Changes to a minibinder against an ABM domain-containing protein

The target was a eukaryotic ABM domain-containing protein.

Target sequence: MVYTLTVHLYANEDPESIPRIKAKLIEASRVYKQDKETVDWIVMQDVHDPRAFTIVERFEQESSQKYHLENPYWKTFDPYVVPLLGKPMDLRRHEELDISKEVKVPA

Starting binder: GTVEDYLDEEEQRIFEEIDREMKAKGRLDKFYRLFVASMLYQAYPNQEEVTEEVVEEVYERIRGKSMVEAFVIVMDFLKENGYEPRRR

Predicted structure:
Amino acid sequence: MVYTLTVHLYANEDPESIPRIKAKLIEASRVYKQDKETVDWIVMQDVHDPRAFTIVERFEQESSQKYHLENPYWKTFDPYVVPLLGKPMDLRRHEELDISKEVKVPA
Amino acid sequence: GTVEDYLDEEEQRIFEEIDREMKAKGRLDKFYRLFVASMLYQAYPNQEEVTEEVVEEVYERIRGKSMVEAFVIVMDFLKENGYEPRRR
Repeated sequence: MVYTLTVHLYANEDPESIPRIKAKLIEASRVYKQDKETVDWIVMQDVHDPRAFTIVERFEQESSQKYHLENPYWKTFDPYVVPLLGKPMDLRRHEELDISKEVKVPA
Repeated sequence: GTVEDYLDEEEQRIFEEIDREMKAKGRLDKFYRLFVASMLYQAYPNQEEVTEEVVEEVYERIRGKSMVEAFVIVMDFLKENGYEPRRR
């Protein structure tokens, strides 16, 4: 079952923070999406609030995260991004719902 | 643990550069609190366990330290409390 993280990041008021987060997220997506058993590593910026960013990290299964976690890139990614934030990240963990079969929606 | 248990020489240089930037901008303390919160959110299975009280407790251990020293202290704190760093 695909295991998915959502991470919401909010830039601080420093005008350099928005472009620095954006550039670093683009680099991180290119690096992390190549990790073994990683379905995708998607980076997004809110269309109305340029300070708001979202990462969607999709792994083939929960245990597939180990390949992402053993990539040493995080030791340069996390310390670069965290100083640019205005508040703590919001990290949520999900099992992607299986849509391969038709279901009845309860009344 | 020791610095070399967690960081190679290049990673240490990167941390030292960030430390210098945050000191120069007068943002080191705010950065350290965000860093602690980030590490806790990634290690704790339940986000509600990451309270302001826990963040401040860990921050007090790293206040006045270099970022390299702070990293080691946070990693050791997580292990002492039964958490896998970056468990996610």

All structures and effects described here were predicted by computation, and none was confirmed by experiment.

Round 1 changed the starting binder by L34Y, R87Y and R88K, and left predicted binding about level. Y34 added a hydrogen bond to the backbone of target G86, and Y87 leaned on target K75. K88 lost the arginine's whole network, including a salt bridge with target E57. Gains and losses may have cancelled, and the starting binder remained the working design.

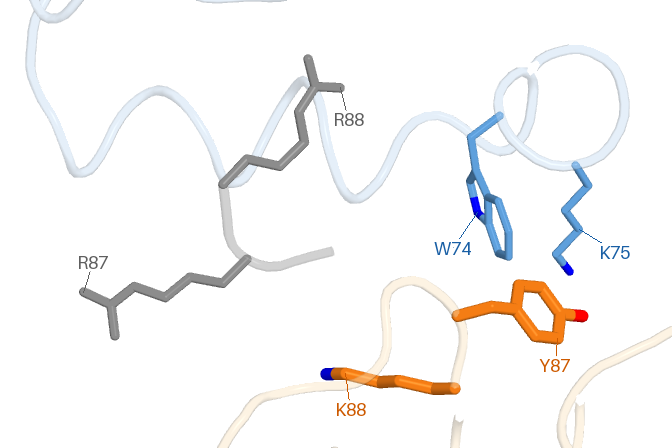
R88K and R87Y near target W74 and K75, with old side chains gray, new ones orange and target residues blue. These views use one predicted model apiece and draw its polar contacts as dashes; only those that persist from model to model count as bonds in the text.

In round 2, E21S, F35L and Y44F were predicted to diminish binding. E21 had formed a salt bridge with target R20, F35 had grazed target V82, and Y44 had made a backbone hydrogen bond to target R93. Serine could not supply that charge pairing, but the variant's placement was too uncertain to establish a cause.

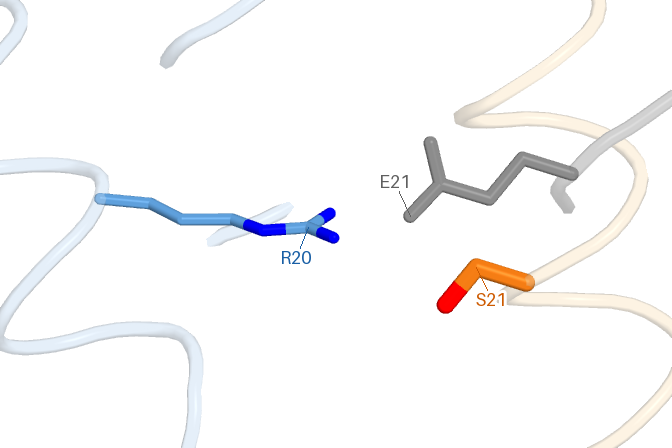
E21S beside target R20.

Round 3 combined K25Y, Y41E and R86S, which were predicted to diminish binding sharply. K25 had paired with target D14, Y41 had rested on target P88, and R86 had lain against target L69 and W74. No reliable arrangement emerged, so the loss of charge pairing and nonpolar contact was only a possible explanation.

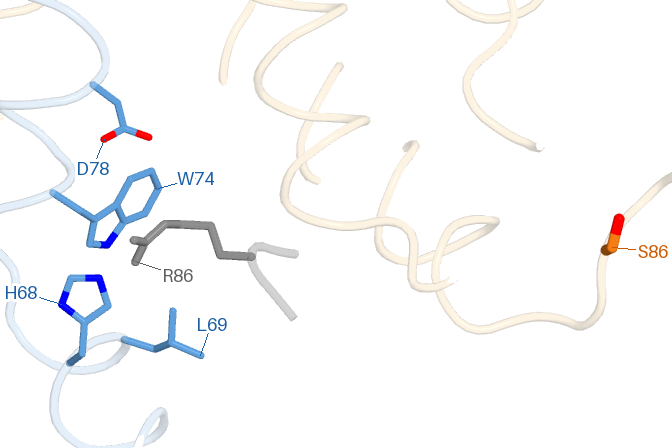
R86S with target H68, L69, W74 and D78.

E21Y and R88V, in round 4, made little difference to predicted binding. Y21 traded the salt bridge with target R20 for packing against it and a hydrogen bond to target E16. V88 exchanged the arginine's network for contact with target L91 and a backbone hydrogen bond to target H68. R88 again appeared replaceable, although the working design stayed as it was.

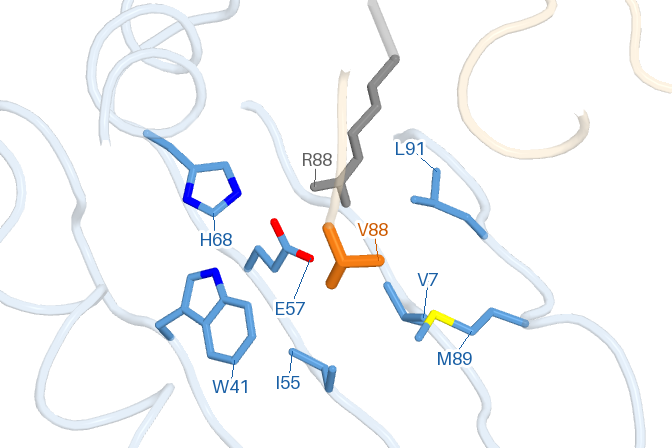
R88V among target residues including E57, H68, M89 and L91.

Round 5 introduced Y6M, F71I and R87L and was predicted to diminish binding. Y6 had made a backbone hydrogen bond to target K75, F71 had packed against target W74, and R87 had only brushed the target. Losing the aromatic partner for W74 may have mattered, but the variant could not be placed with confidence.

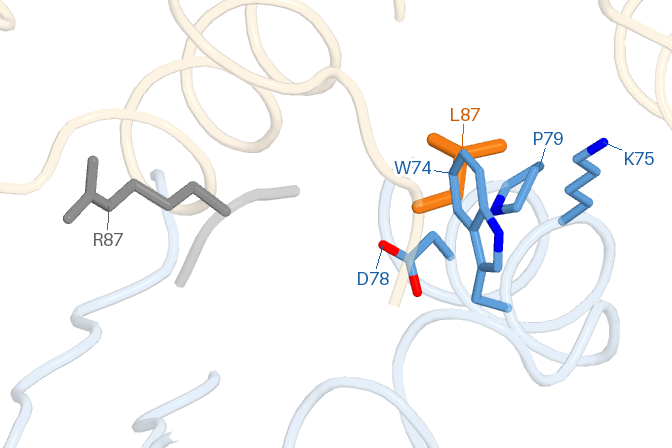
R87L with target W74, K75, D78 and P79.

In round 6, I14V and I18V were predicted to boost binding. Each shortened a side chain in the binder's first helix by one carbon. V14 kept target T76 and gained P79, while V18 kept target P79 and gained P83, although binder Q47 lost its packing against target L91. The smaller side chains perhaps let the helix settle closer to the prolines. This variant became the working design.

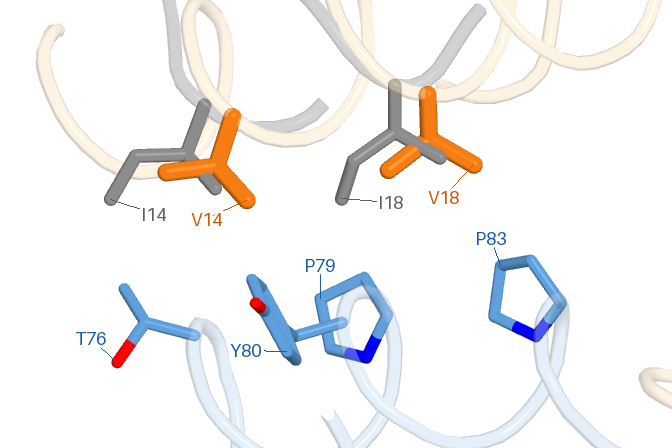
I14V and I18V facing target T76, P79, Y80 and P83.

Y6R and E21A followed in round 7 and were predicted to diminish binding. R6 preserved the backbone hydrogen bond to target K75. A21 lost the salt bridge with target R20, along with an unfavorable approach to target E16. The missing bridge was a plausible cause, though the tyrosine's removal could also have contributed.

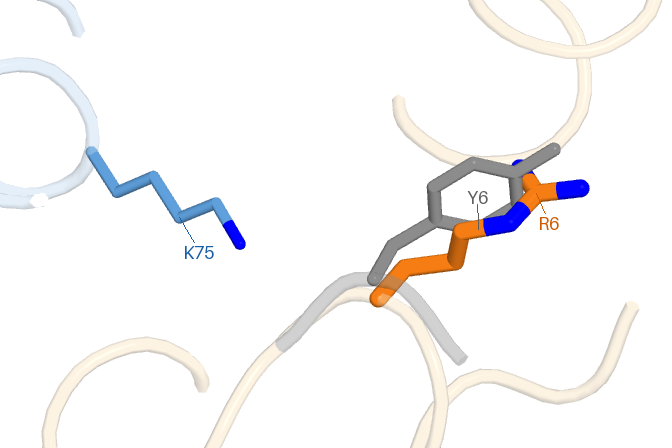
Y6R beside target K75.

Round 8, with K30R, F31R and F71Y, was predicted to diminish binding greatly. K30 had scarcely reached target G86, whereas F31 had covered target V82 and P83 and F71 had met target W74. The new contacts were uncertain, but a charged arginine would probably have suited the nonpolar valine and proline poorly.

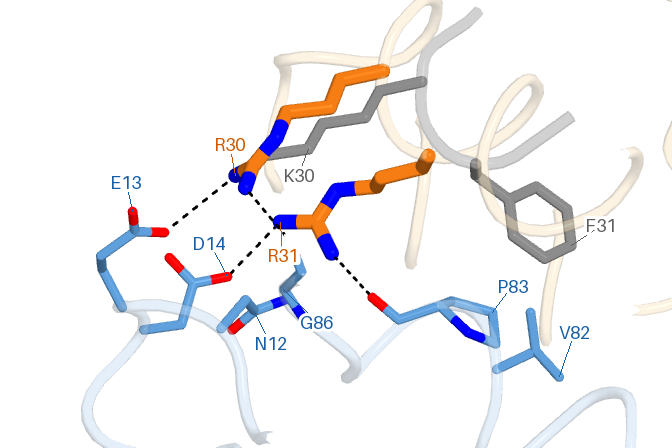
F31R and K30R near target D14, V82, P83 and G86.

The changes in round 9, V18I, S38D and E52D, were predicted to diminish binding. The restored I18 lost target P83, and binder V14 lost target P79, undoing the packing gained in round 6. In the second helix, D38 touched target V82 but put a negative charge near target D78, a likely source of repulsion. Binder position 52 made no lasting contact in either form.

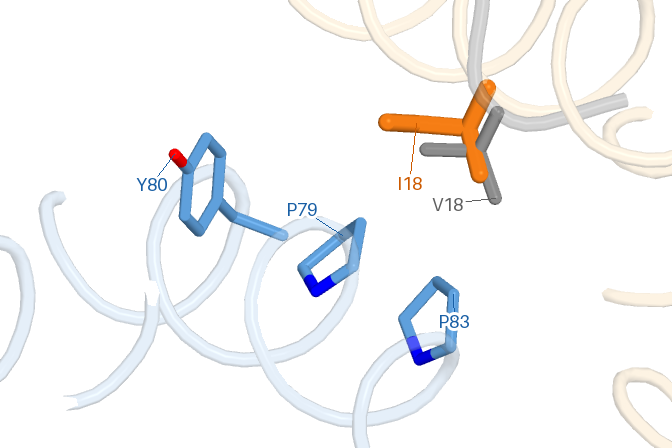
V18I with target P79, Y80 and P83.

Round 10 paired M39Q with R86Y and was predicted to diminish binding. Q39 only skimmed target D78, while Y86 gave up the arginine's packing against target L69 and W74. Binder V14 also lost target T76, and a new hydrogen bond from binder Q47 to target R92 apparently did not compensate.

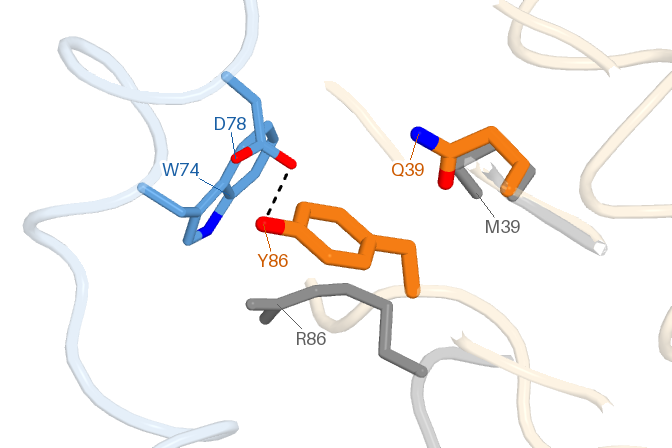
R86Y and M39Q with target W74 and D78.

In round 11, S38R and R86Y were predicted to diminish binding. Where serine had made only glancing contact, R38 lay against target D78, V82 and M89 and formed a salt bridge with D78. However, Y86 kept target W74 without L69, and binder V14 and A37 lost target T76 and P88, respectively. These losses may have outweighed the new charge pair.

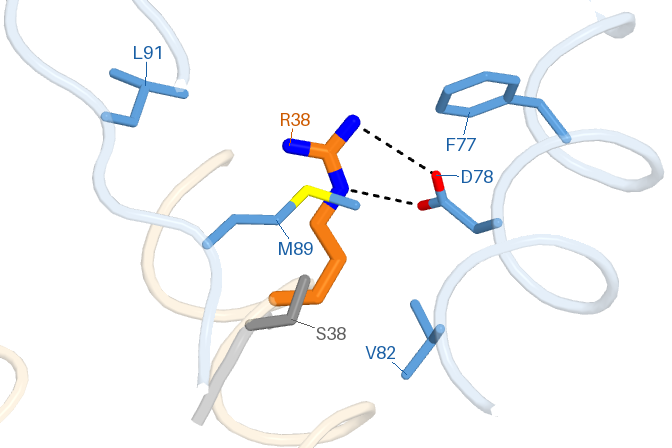
S38R among target F77, D78, V82, M89 and L91.

Round 12 brought together S38R, Y41S, E84D and R86Y, a set predicted to boost binding. R38 and Y86 made the same contacts as in round 11, so the difference between those variants lay with Y41S, E84D or both. S41 gave up target P88 but kept the backbone hydrogen bond to target R93, with which binder Q42 gained such a bond and binder R88 lost one. Since D84 made no stable contact, the likelier explanation was that a small residue at 41 helped the second helix seat itself with R38 present. All four changes entered the working design.

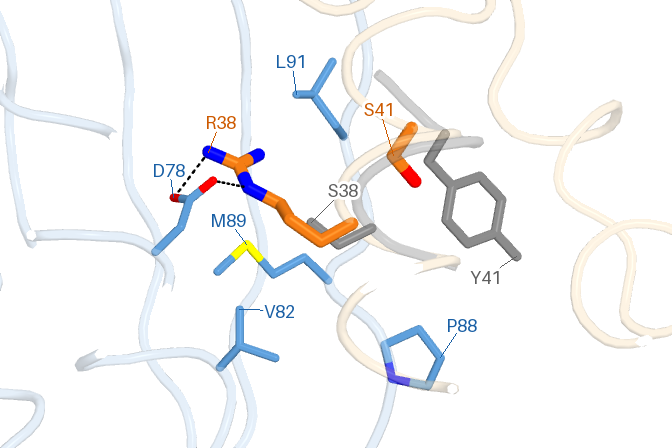
S38R and Y41S with target D78, V82, P88, M89 and L91.

F35V, S41D and Y44F, in round 13, were predicted to diminish binding severely. F35 had lightly touched target V82, and S41 and Y44 had both made backbone hydrogen bonds to target R93. Such bonds need no particular side chain, and the variant had no dependable placement, so the contacts did not explain the loss.

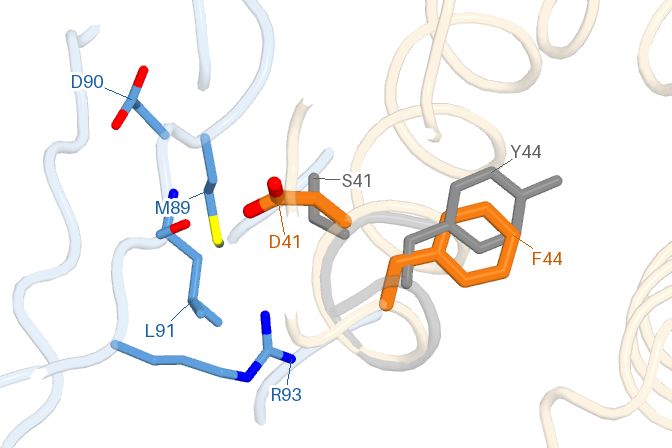
S41D and Y44F beside target M89, D90, L91 and R93.

Round 14 made the changes F15Q, E21M and E48P, which were predicted to diminish binding steeply. F15 had rested on target P79, E21 had by then only grazed target R20, and E48 had formed a salt bridge with target R92. The modelled complex was uncertain. A polar group facing P79, a lost charge pair and a loop constrained by proline were all possible causes.

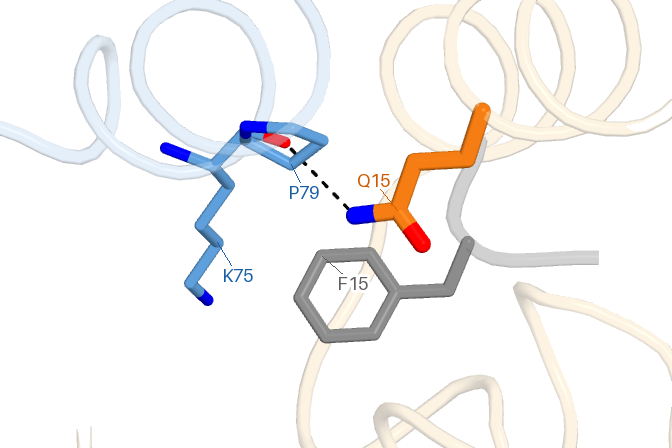
F15Q near target K75 and P79.

In round 15, Y6H, L7A, R38K and F71I were predicted to diminish binding. K38 reproduced the arginine's contacts, including the salt bridge with target D78, which suggested that the cost lay elsewhere. H6 lost target K75, A7 hardly reached it, and I71 no longer met target W74. The binder's first helix also lost packing against target T76 and P83.

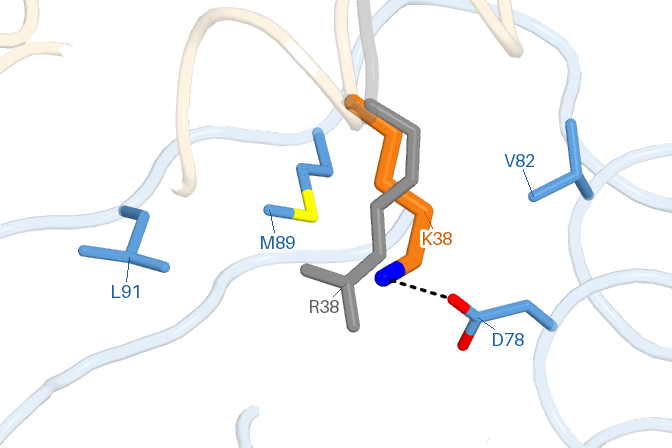
R38K with target D78, V82, M89 and L91.

Round 16 combined F15V, M39Q and V74I and was predicted to boost binding. V15 still touched target P79, Q39 gained a hydrogen bond to target D78, and binder I74 made no lasting contact. Binder F35 now packed against target D78, P79 and V82. These gains apparently outweighed the loss of some first-helix packing and of the salt bridge from binder E11 to target K75. No single change could be credited, and all three were carried forward.

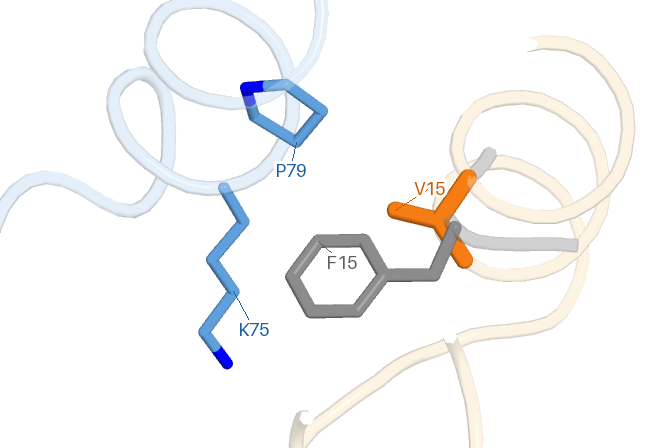
F15V near target K75 and P79.

V14S, R27N and S41W, in round 17, were predicted to diminish binding by a wide margin. V14 had contacted target T76, R27 had paired with target D14, and S41 had made its backbone hydrogen bond to target R93. Tryptophan may have crowded that strand while the other changes removed packing and charge, but no trustworthy structure showed this.

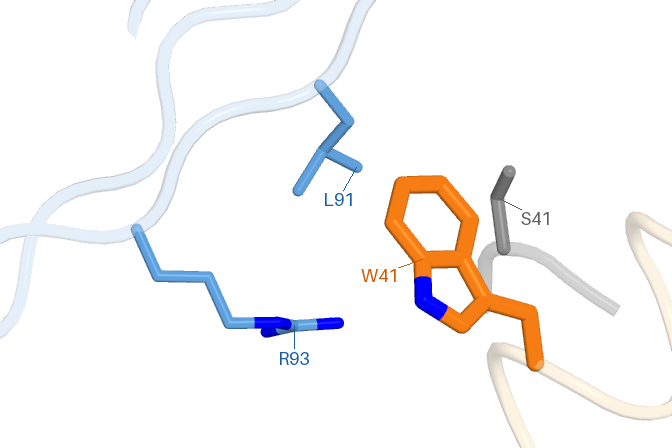
S41W beside target L91 and R93.

Round 18 introduced R27Y, R38N, Y44E and Q47W and was predicted to diminish binding greatly. R27 and R38 had formed salt bridges with target D14 and D78, which neutral replacements could not preserve. Y44 and Q47 had lain by target R93 and L91. With the variant's position unresolved, the loss could not be divided among the changes.

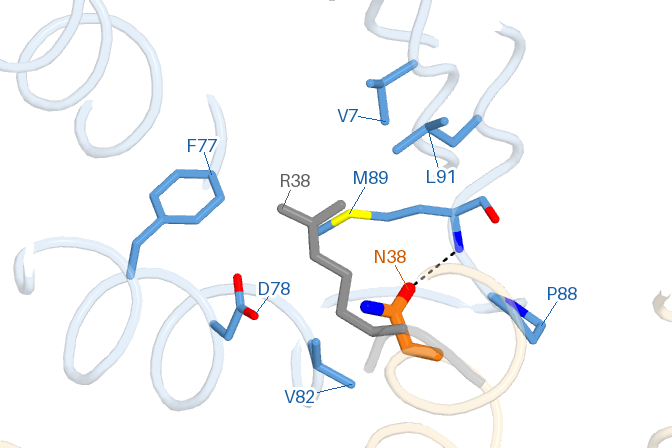
R38N among target residues including D78, V82, P88 and M89.

In round 19, V15F, N46S and M67F were predicted to boost binding. The restored F15 kept contact with target P79, and F67, in the fourth helix, reached the same proline where methionine had no longer made stable contact. Aromatic rings often pack well against proline, which may explain the gain. S46 had no lasting partner. Binder E11 and A37 recovered target K75 and P88, and binder P45 gained a backbone hydrogen bond to target R93, while binder L7, V14 and F35 lost some packing. All three changes were kept.

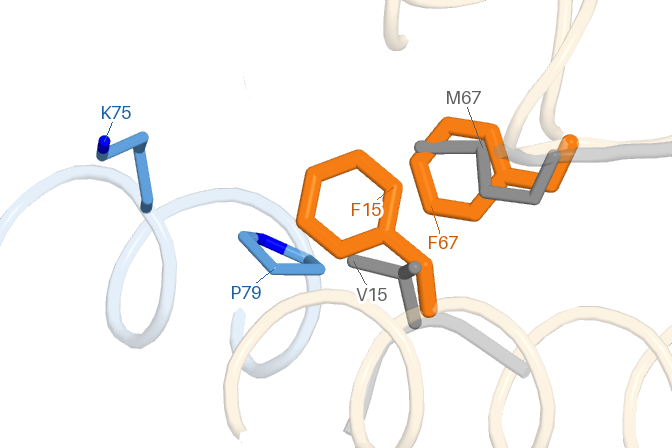
V15F and M67F with target K75 and P79.

The round 19 variant was the best overall, and its accumulated changes were predicted to boost binding greatly over the start. It carried I14V, I18V, S38R, M39Q, Y41S, N46S, M67F, V74I, E84D and R86Y, and its interface was modelled with confidence.

Final binder: GTVEDYLDEEEQRVFEEVDREMKAKGRLDKFYRLFVARQLSQAYPSQEEVTEEVVEEVYERIRGKSFVEAFVIIMDFLKENGYDPYRR

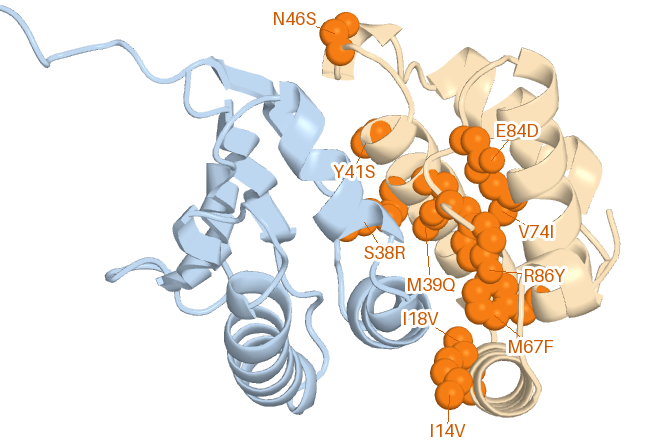
The whole final complex, with the target pale blue, the binder pale orange and side chains that differ from the start as orange spheres.

Because every round bundled changes, the preferences at single positions remained inferences. The predictions favored nonpolar cover for the target's helical surface: binder F15, V18 and F67 against target P79, binder M22, F31 and F35 around target V82 and P83, and the rings of binder F71 and Y86 against target W74. Binder L34 and A37 extended this cover to target P88. Valine was preferred to isoleucine at binder positions 14 and 18 taken together, and position 15 accepted valine or phenylalanine.

Around that patch, the predictions favored complementary charges, with binder E11, E21, R27 and E48 opposite target K75, R20, D14 and R92, respectively. Target D78 was best met by a long positive side chain at binder position 38 and a hydrogen-bonding glutamine at 39, accompanied by a small serine at 41. Binder S41, Q42, Y44 and P45 held target R93 through backbone hydrogen bonds.

The predictions disfavored variants with polar or charged residues at binder positions 15 or 31, an acid at 38 or 41, or tryptophan at 41, as well as every variant that replaced binder Y6, R27, F35, Y44 or F71. They also favored judging side chains in combination, since S38R, M39Q and R86Y each appeared in a rejected variant before becoming part of the best one.